# Substitutions in a minibinder against a Mur ligase C-terminal domain-containing protein

The target was a Mur ligase C-terminal domain-containing protein from a Hydrogenedentes bacterium.

Target sequence: MRFRVLRVGPLHVFDDSYNANPASMAAALEALALRAQGGRRIAALGAMLELGEETSAWHRQTGETAARHGVTHLFARGPNARDMIEGARAAGVPHAECIEEHDAIARAVRDVAGPGDSLLVKGSRGMRMERVIECLRALYGEST

Starting minibinder sequence: NEEAEEDMLQLRELVAEYSFDFERKLKRIAKSEDREQAEEDARRLEEEQAENAREMLELVEKIVREA

The predicted pose of the binder on its target:
Amino acid sequence: MRFRVLRVGPLHVFDDSYNANPASMAAALEALALRAQGGRRIAALGAMLELGEETSAWHRQTGETAARHGVTHLFARGPNARDMIEGARAAGVPHAECIEEHDAIARAVRDVAGPGDSLLVKGSRGMRMERVIECLRALYGEST
Amino acid sequence: NEEAEEDMLQLRELVAEYSFDFERKLKRIAKSEDREQAEEDARRLEEEQAENAREMLELVEKIVREA
Repeated sequence: MRFRVLRVGPLHVFDDSYNANPASMAAALEALALRAQGGRRIAALGAMLELGEETSAWHRQTGETAARHGVTHLFARGPNARDMIEGARAAGVPHAECIEEHDAIARAVRDVAGPGDSLLVKGSRGMRMERVIECLRALYGEST
Repeated sequence: NEEAEEDMLQLRELVAEYSFDFERKLKRIAKSEDREQAEEDARRLEEEQAENAREMLELVEKIVREA
């Protein structure tokens, strides 16, 4: 299954980590906003690969879309993650940061997570964003 | 129920993903100067769209069973 909703520690986790393109990224961010229930909206996003000449613009647009859907914390990794973070910051995301390592992203999420918060995890297959969820489960003592 | 709602969100995402990929591939085919390759790519794109439609229909049927 490509899309799953899980509980990890205090978080509602939207595990959408199989793959991404600009349109599915926008749909996932909208879904995060539709399903969030009063907590903060957190996104851990990997780069979208194989987009060709418009890659920077689409990453920037994704950051802007995260802002429109009320993401307060965005952690991005991979090629062009900087473009995504720049777009997010420019559109008003309060906390947006490039973090390359999956376990470091997981720690950053854990450090801000509270009850009722929602986390979207998504990126191209080569970004292996499922690792963020694995690391996060380990931090909460929930590995199996 | 929550399973049906999750599957509905998945369906919306698949529609968005497949529409984006279709438009990009179609534009590439339209711009190609190698018309034999473009014709082959168009046939492959048509087959891909049929498979994508089957996948989406299977998900619709799943949602109906869950309702």

All structures and binding effects described here were computed, and none was measured.

1. R12H, in the binder's first helix, was predicted to leave binding about the same. R12 had formed a salt bridge with target E30, whereas the shorter, mostly uncharged histidine rested against target A27. The salt bridge was apparently dispensable, or the new packing made up for it. The starting design remained the template, meaning the best design so far, on which the next candidate was built.

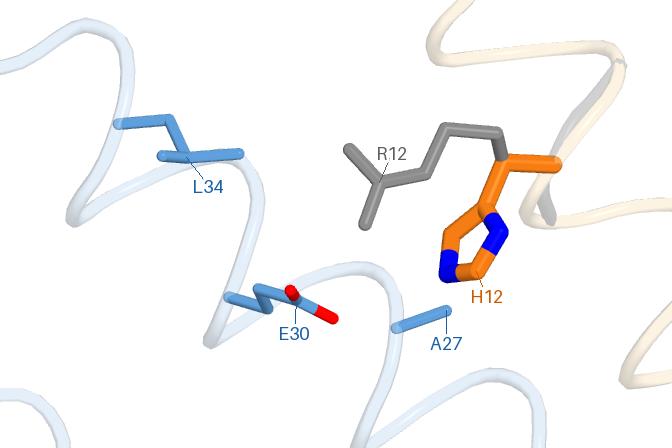
R12H beside target A27, E30 and L34, with the old side chain in gray, the new one in orange and target residues in blue. Each close-up shows one of several predicted models, with close polar atoms joined by dashes; the text goes by what most predictions agree on, which may be fewer bonds.

2. F20Y was predicted to impair binding severely. Binder F20 had lain against target N21, P22, A23, L51 and W58, a largely nonpolar patch where loops and helices meet. Tyrosine adds only a hydroxyl, but that group needs room and a hydrogen-bond partner, which the patch may not readily offer. The candidate could not be placed reliably on the target, so this explanation was tentative. The template was kept.

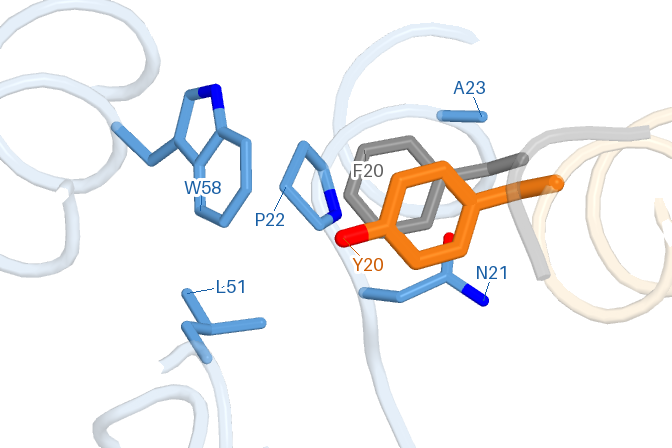
F20Y with target N21, P22, A23, L51 and W58.

3. With Q10K, the design was far less likely to bind, by the model. Binder Q10 had touched target R2 and F3 and hydrogen-bonded to the F3 backbone. Lysine retained only the packing against F3. Losing the amide's hydrogen bond and bringing a positive charge near the target's arginine could both have contributed, and Q10 stayed.

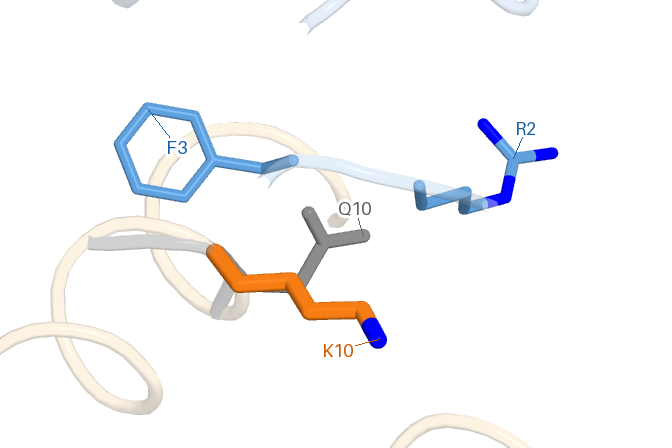
Q10K with target R2 and F3.

4. D21Y brought a large predicted loss of binding. Binder D21 had made a hydrogen bond to N21 in a target loop. A bulky ring would struggle to reproduce the geometry of that short polar contact, although the model found no dependable arrangement of the complex in which to check this. The substitution was dropped.

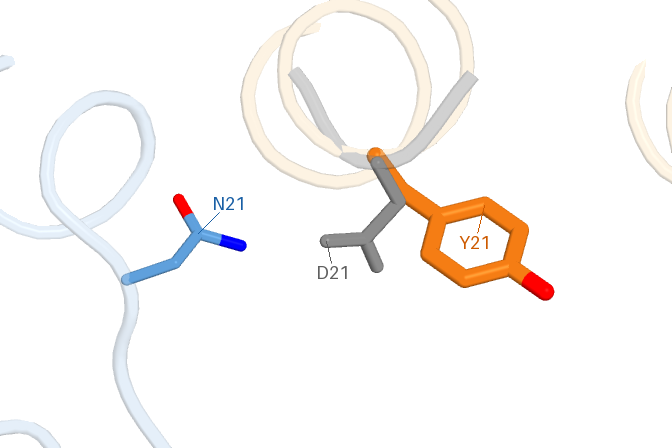
D21Y with target N21.

5. F20E made the design much less likely to bind, by the model. It replaced the binder ring that had covered target P22, L51 and W58 with a smaller, charged group, and no trustworthy bound structure emerged. Burying a carboxylate against nonpolar groups is costly because it must shed water, which plausibly accounted for the result. F20 was retained.

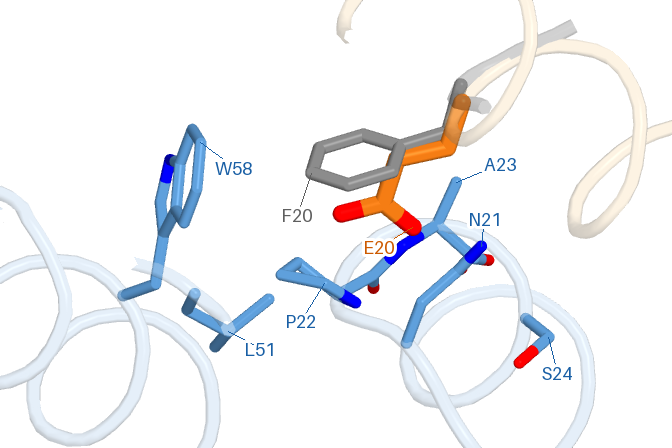
F20E, laid onto the earlier design's pose, with target N21, P22, A23, S24, L51 and W58.

6. E13K/L14E was predicted to impair binding greatly. Binder E13 had formed a salt bridge with target K122 while lying close to the like charge of target D16. K13 paired with D16 instead and touched target F3, A27 and A28. Meanwhile, E14 only grazed target R2, against which L14 had packed, and binder E6 lost contact with target V5. A new salt bridge was thus no guarantee of improvement, though the damage could not be assigned to either substitution alone. Neither was kept.

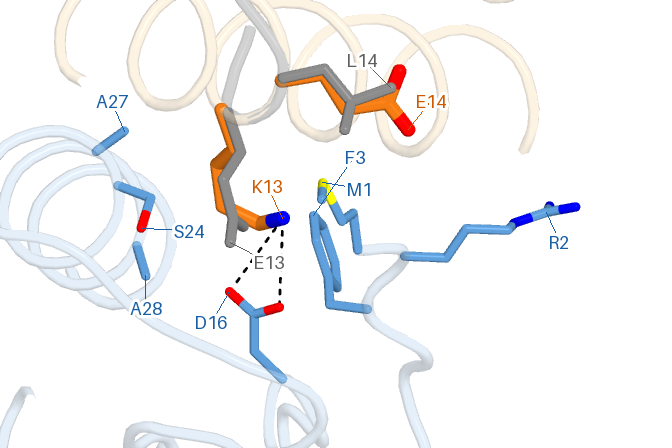
E13K/L14E with target M1, R2, F3, D16, S24, A27 and A28.

7. L9I was predicted to improve binding. Binder L9 had packed against target F3, A31 and R35, and isoleucine kept F3 and R35 while losing A31. Nearby, binder E6 gained contact with target F3, and binder E13 shifted from target S24 toward A28. The differently branched side chain may have let the helix settle better, since its own contacts did not explain the gain. This candidate became the template.

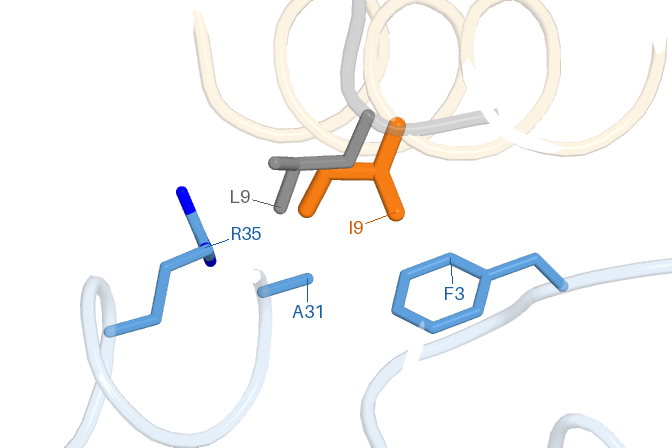
L9I with target F3, A31 and R35.

8. E5L/I9F left the design about as likely to bind, by the model. The larger F9 reached A31 and L34 on a target helix as well as F3 and R35. L5 lay against target R35 but could not form the salt bridge that E5 had made, and binder E13 slipped from target A27 and A28 back to S24. Gains and losses may have cancelled. The L9I design remained the template.

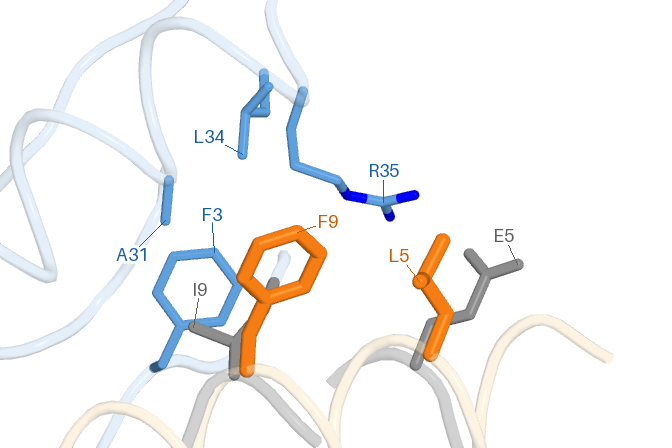
E5L/I9F with target F3, A31, L34 and R35.

9. With I9F/E13I, the design was more likely to bind, by the model. F9 again spread across target F3, A31, L34 and R35. I13 gave up the salt bridge to target K122 but removed the like-charge pairing with D16, and packed against target F3, D16, S24, A27 and A28. Binder Q10 also gained a hydrogen bond to target R4. A nonpolar side chain plausibly suited this phenylalanine and alanine surface, but E13I was not tested alone, so the credit belonged to the pair. Both substitutions entered the template.

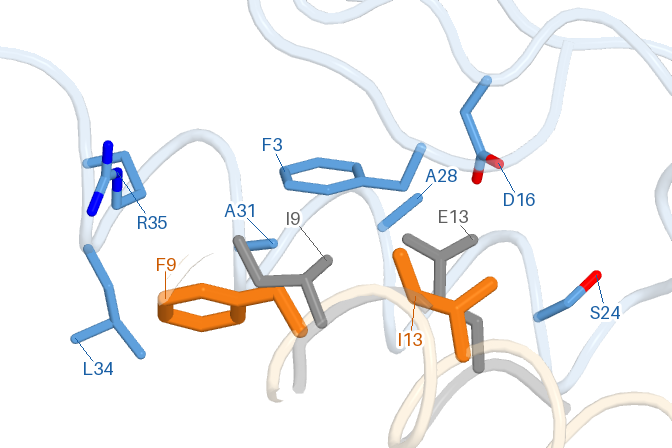
I9F/E13I with target F3, D16, S24, A28, A31, L34 and R35.

10. E5K/R24Y produced no clear change in predicted binding. K5 lost the salt bridge to target R35 and scarcely reached it. Binder R24 had hydrogen-bonded to the backbone of target loop residues E50 and L51; Y24 bonded to that of L51 and G52 and added packing against W58. Target R4 lost its links to binder D7 and Q10, but also the nearby like charge of binder K62. These exchanges seemed to balance, and the template stood.

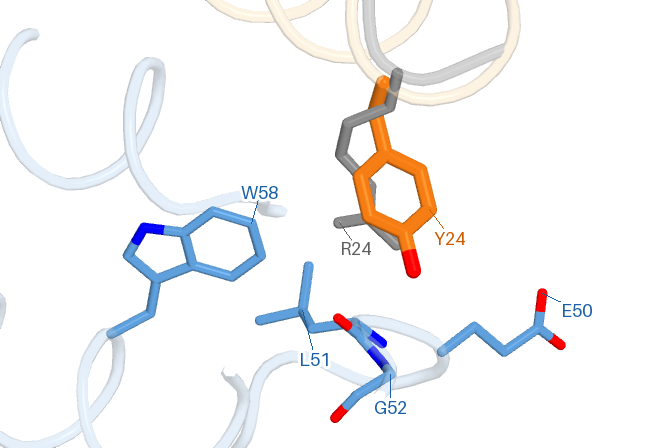
R24Y with target E50, L51, G52 and W58.

11. E6F/R24W was predicted to impair binding. Binder E6 had gripped a target strand through a salt bridge to R4 and a hydrogen bond to the V5 backbone. F6 could make neither and simply lay against target F3 and V5, while binder D7 and Q10 also lost their bonds to R4. W24 kept its packing and backbone bond with target L51 but lost the bond to E50. The weakened polar network was a possible cause, though the tryptophan could not be excluded. Both were discarded.

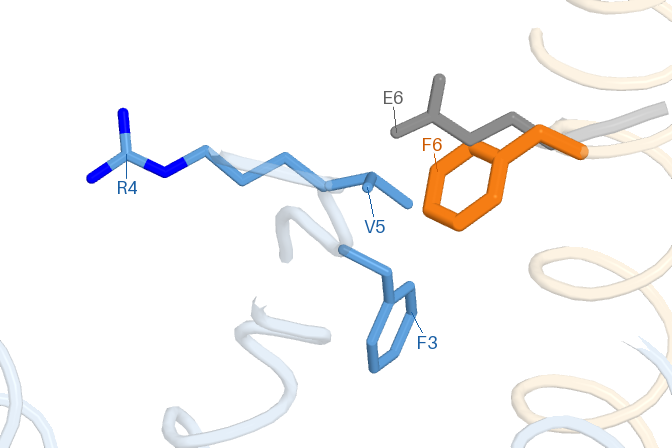
E6F with target F3, R4 and V5.

12. Q10E/L14Y made the design less likely to bind, by the model. E10 touched target M1 and F3 but lost glutamine's contact with R2 and hydrogen bond to R4, and the salt bridge from binder D7 to R4 disappeared. Neither leucine nor tyrosine at binder position 14 made a lasting contact. The changes pointed tentatively to position 10, where a negative charge failed to pair with the neighbouring target arginines. The template was unchanged.

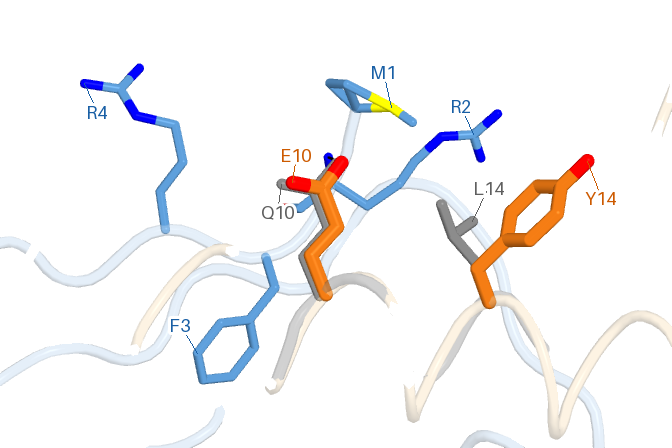
Q10E/L14Y with target M1, R2, F3 and R4.

13. For Y18I/F20Y, the prediction was impaired binding. Binder position 18 stayed off the target with either side chain. Y20 packed against target N21, P22, A23 and W58 but no longer against L51. Elsewhere, binder E55 gained a salt bridge to target R2, and binder E5 lost its own to R35. Together with the earlier F20Y result, this suggested that tyrosine could occupy the patch but fitted it less well than phenylalanine. The pair was not carried forward.

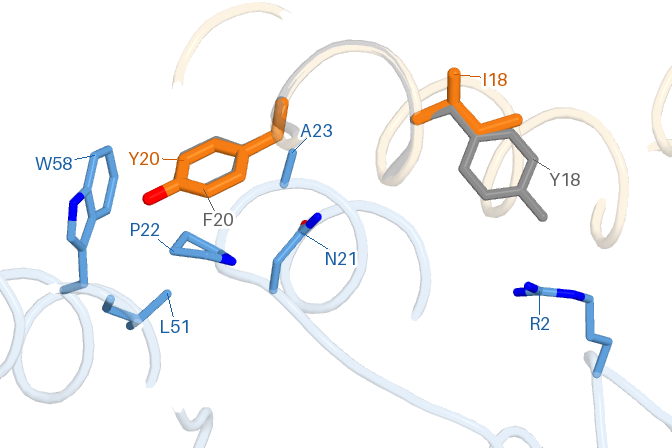
Y18I/F20Y with target R2, N21, P22, A23, L51 and W58.

14. R24M was predicted to have little effect on binding. Methionine gave up the arginine's hydrogen bonds to the backbone of target E50 and L51 and leaned on target W58 instead. Nonpolar packing appeared able to stand in for those bonds, but offered no advantage, so the template kept R24.

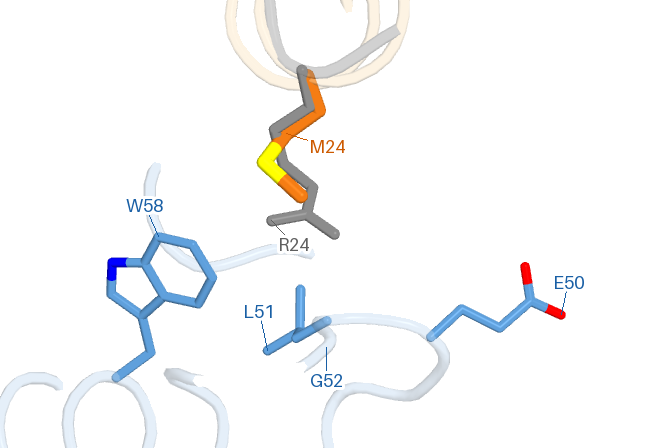
R24M with target E50, L51, G52 and W58.

15. With A4L, the modelled likelihood of binding held steady. Binder position 4, near the start of the first helix, had no persistent contact with the target before or after. The added nonpolar bulk presumably had nothing to bury itself against, and it was not adopted.

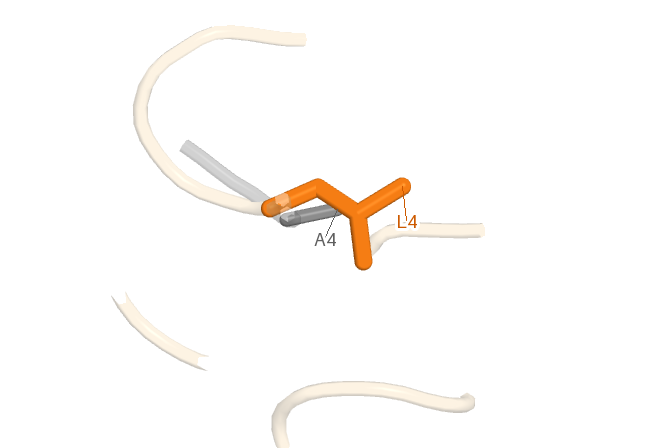
A4L, with no target residue close enough to be drawn.

16. E2A/E17T was predicted to impair binding. Binder E2 had only brushed target R35, so alanine removed little there. Binder E17 had packed against target N21 and S24 and hydrogen-bonded to S24, whereas the shorter threonine retained just the backbone hydrogen bond to N21. Binder I13 also lost S24, and binder D7 and Q10 lost their bonds to target R4, with Q10 turning to the F3 backbone. Position 17 seemed the likelier source, especially as threonine favors helices less than glutamate does, but it was not isolated. The template was retained.

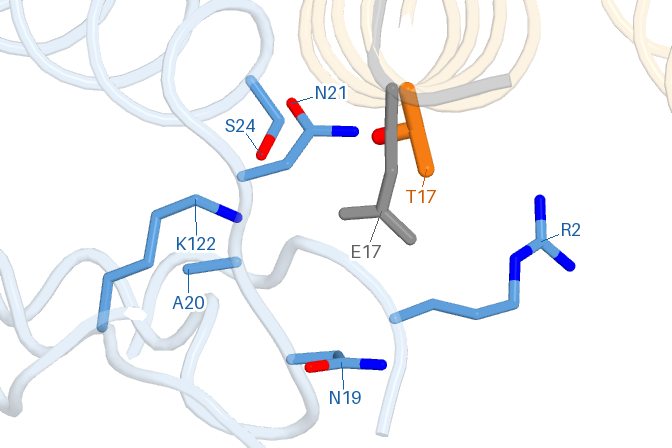
E17T with target R2, N19, A20, N21, S24 and K122.

17. E6N/F9I left predicted binding essentially unchanged. N6 hydrogen-bonded to target R35 in place of E6's contacts with R4 and V5, and I9 kept target F3, A31 and R35 but not L34. The salt bridges from binder E5 and D7 were lost, as was the bond from binder Q10 to target R4. The contacts did not explain why so many losses were tolerated, but the result suggested that neither the R4 network nor a ring at position 9 was essential. The template stayed as it was.

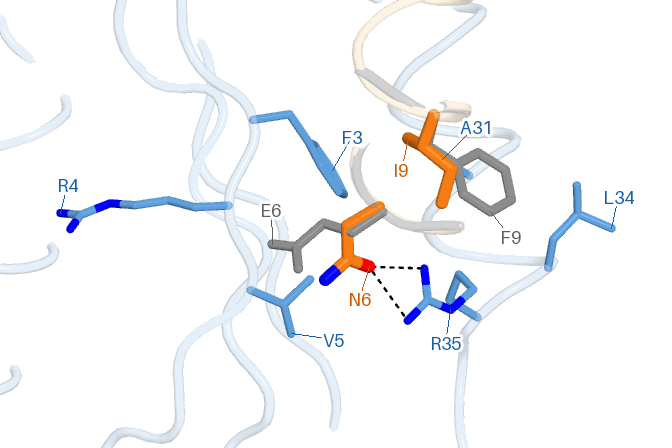
E6N/F9I with target F3, R4, V5, A31, L34 and R35.

The best design overall was candidate 9, which differed from the start by L9F/E13I. It was more likely to bind than the starting design, by the model, and its interface was predicted with confidence.

Final sequence: NEEAEEDMFQLRILVAEYSFDFERKLKRIAKSEDREQAEEDARRLEEEQAENAREMLELVEKIVREA

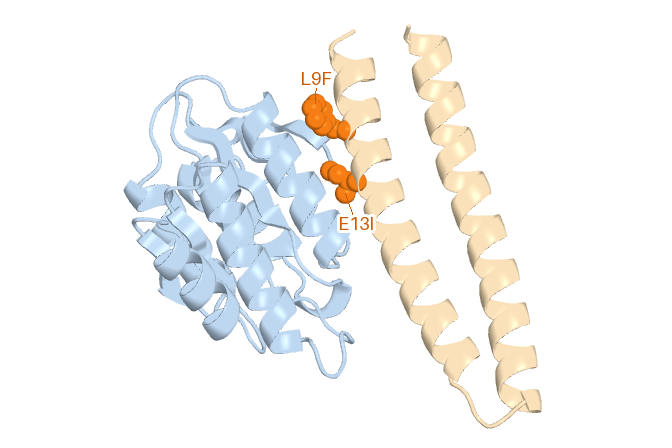
The whole final complex, with the target in pale blue, the binder in pale orange and the side chains that differ from the start as orange spheres.

For this target, the predictions favored a binder whose first helix presented two nonpolar regions. One was phenylalanine at position 20, against target P22, A23, L51 and W58. The other paired phenylalanine or isoleucine at position 9 with isoleucine at 13, covering target F3 and the helix face bearing A27, A28 and A31. Around these, they favored keeping glutamine at binder position 10 near target R2, F3 and R4, glutamate at 17 beside target N21 and S24, and aspartate at 21 bonded to target N21.

Binder positions 4, 5, 12 and 24 appeared more permissive, and position 6 tolerated a polar replacement in one pairing. The predictions argued against tyrosine or glutamate at 20, a charge at 10 and a bulky ring at 21. With less certainty, because they came in pairs, they also disfavored phenylalanine at 6, lysine at 13 and threonine at 17.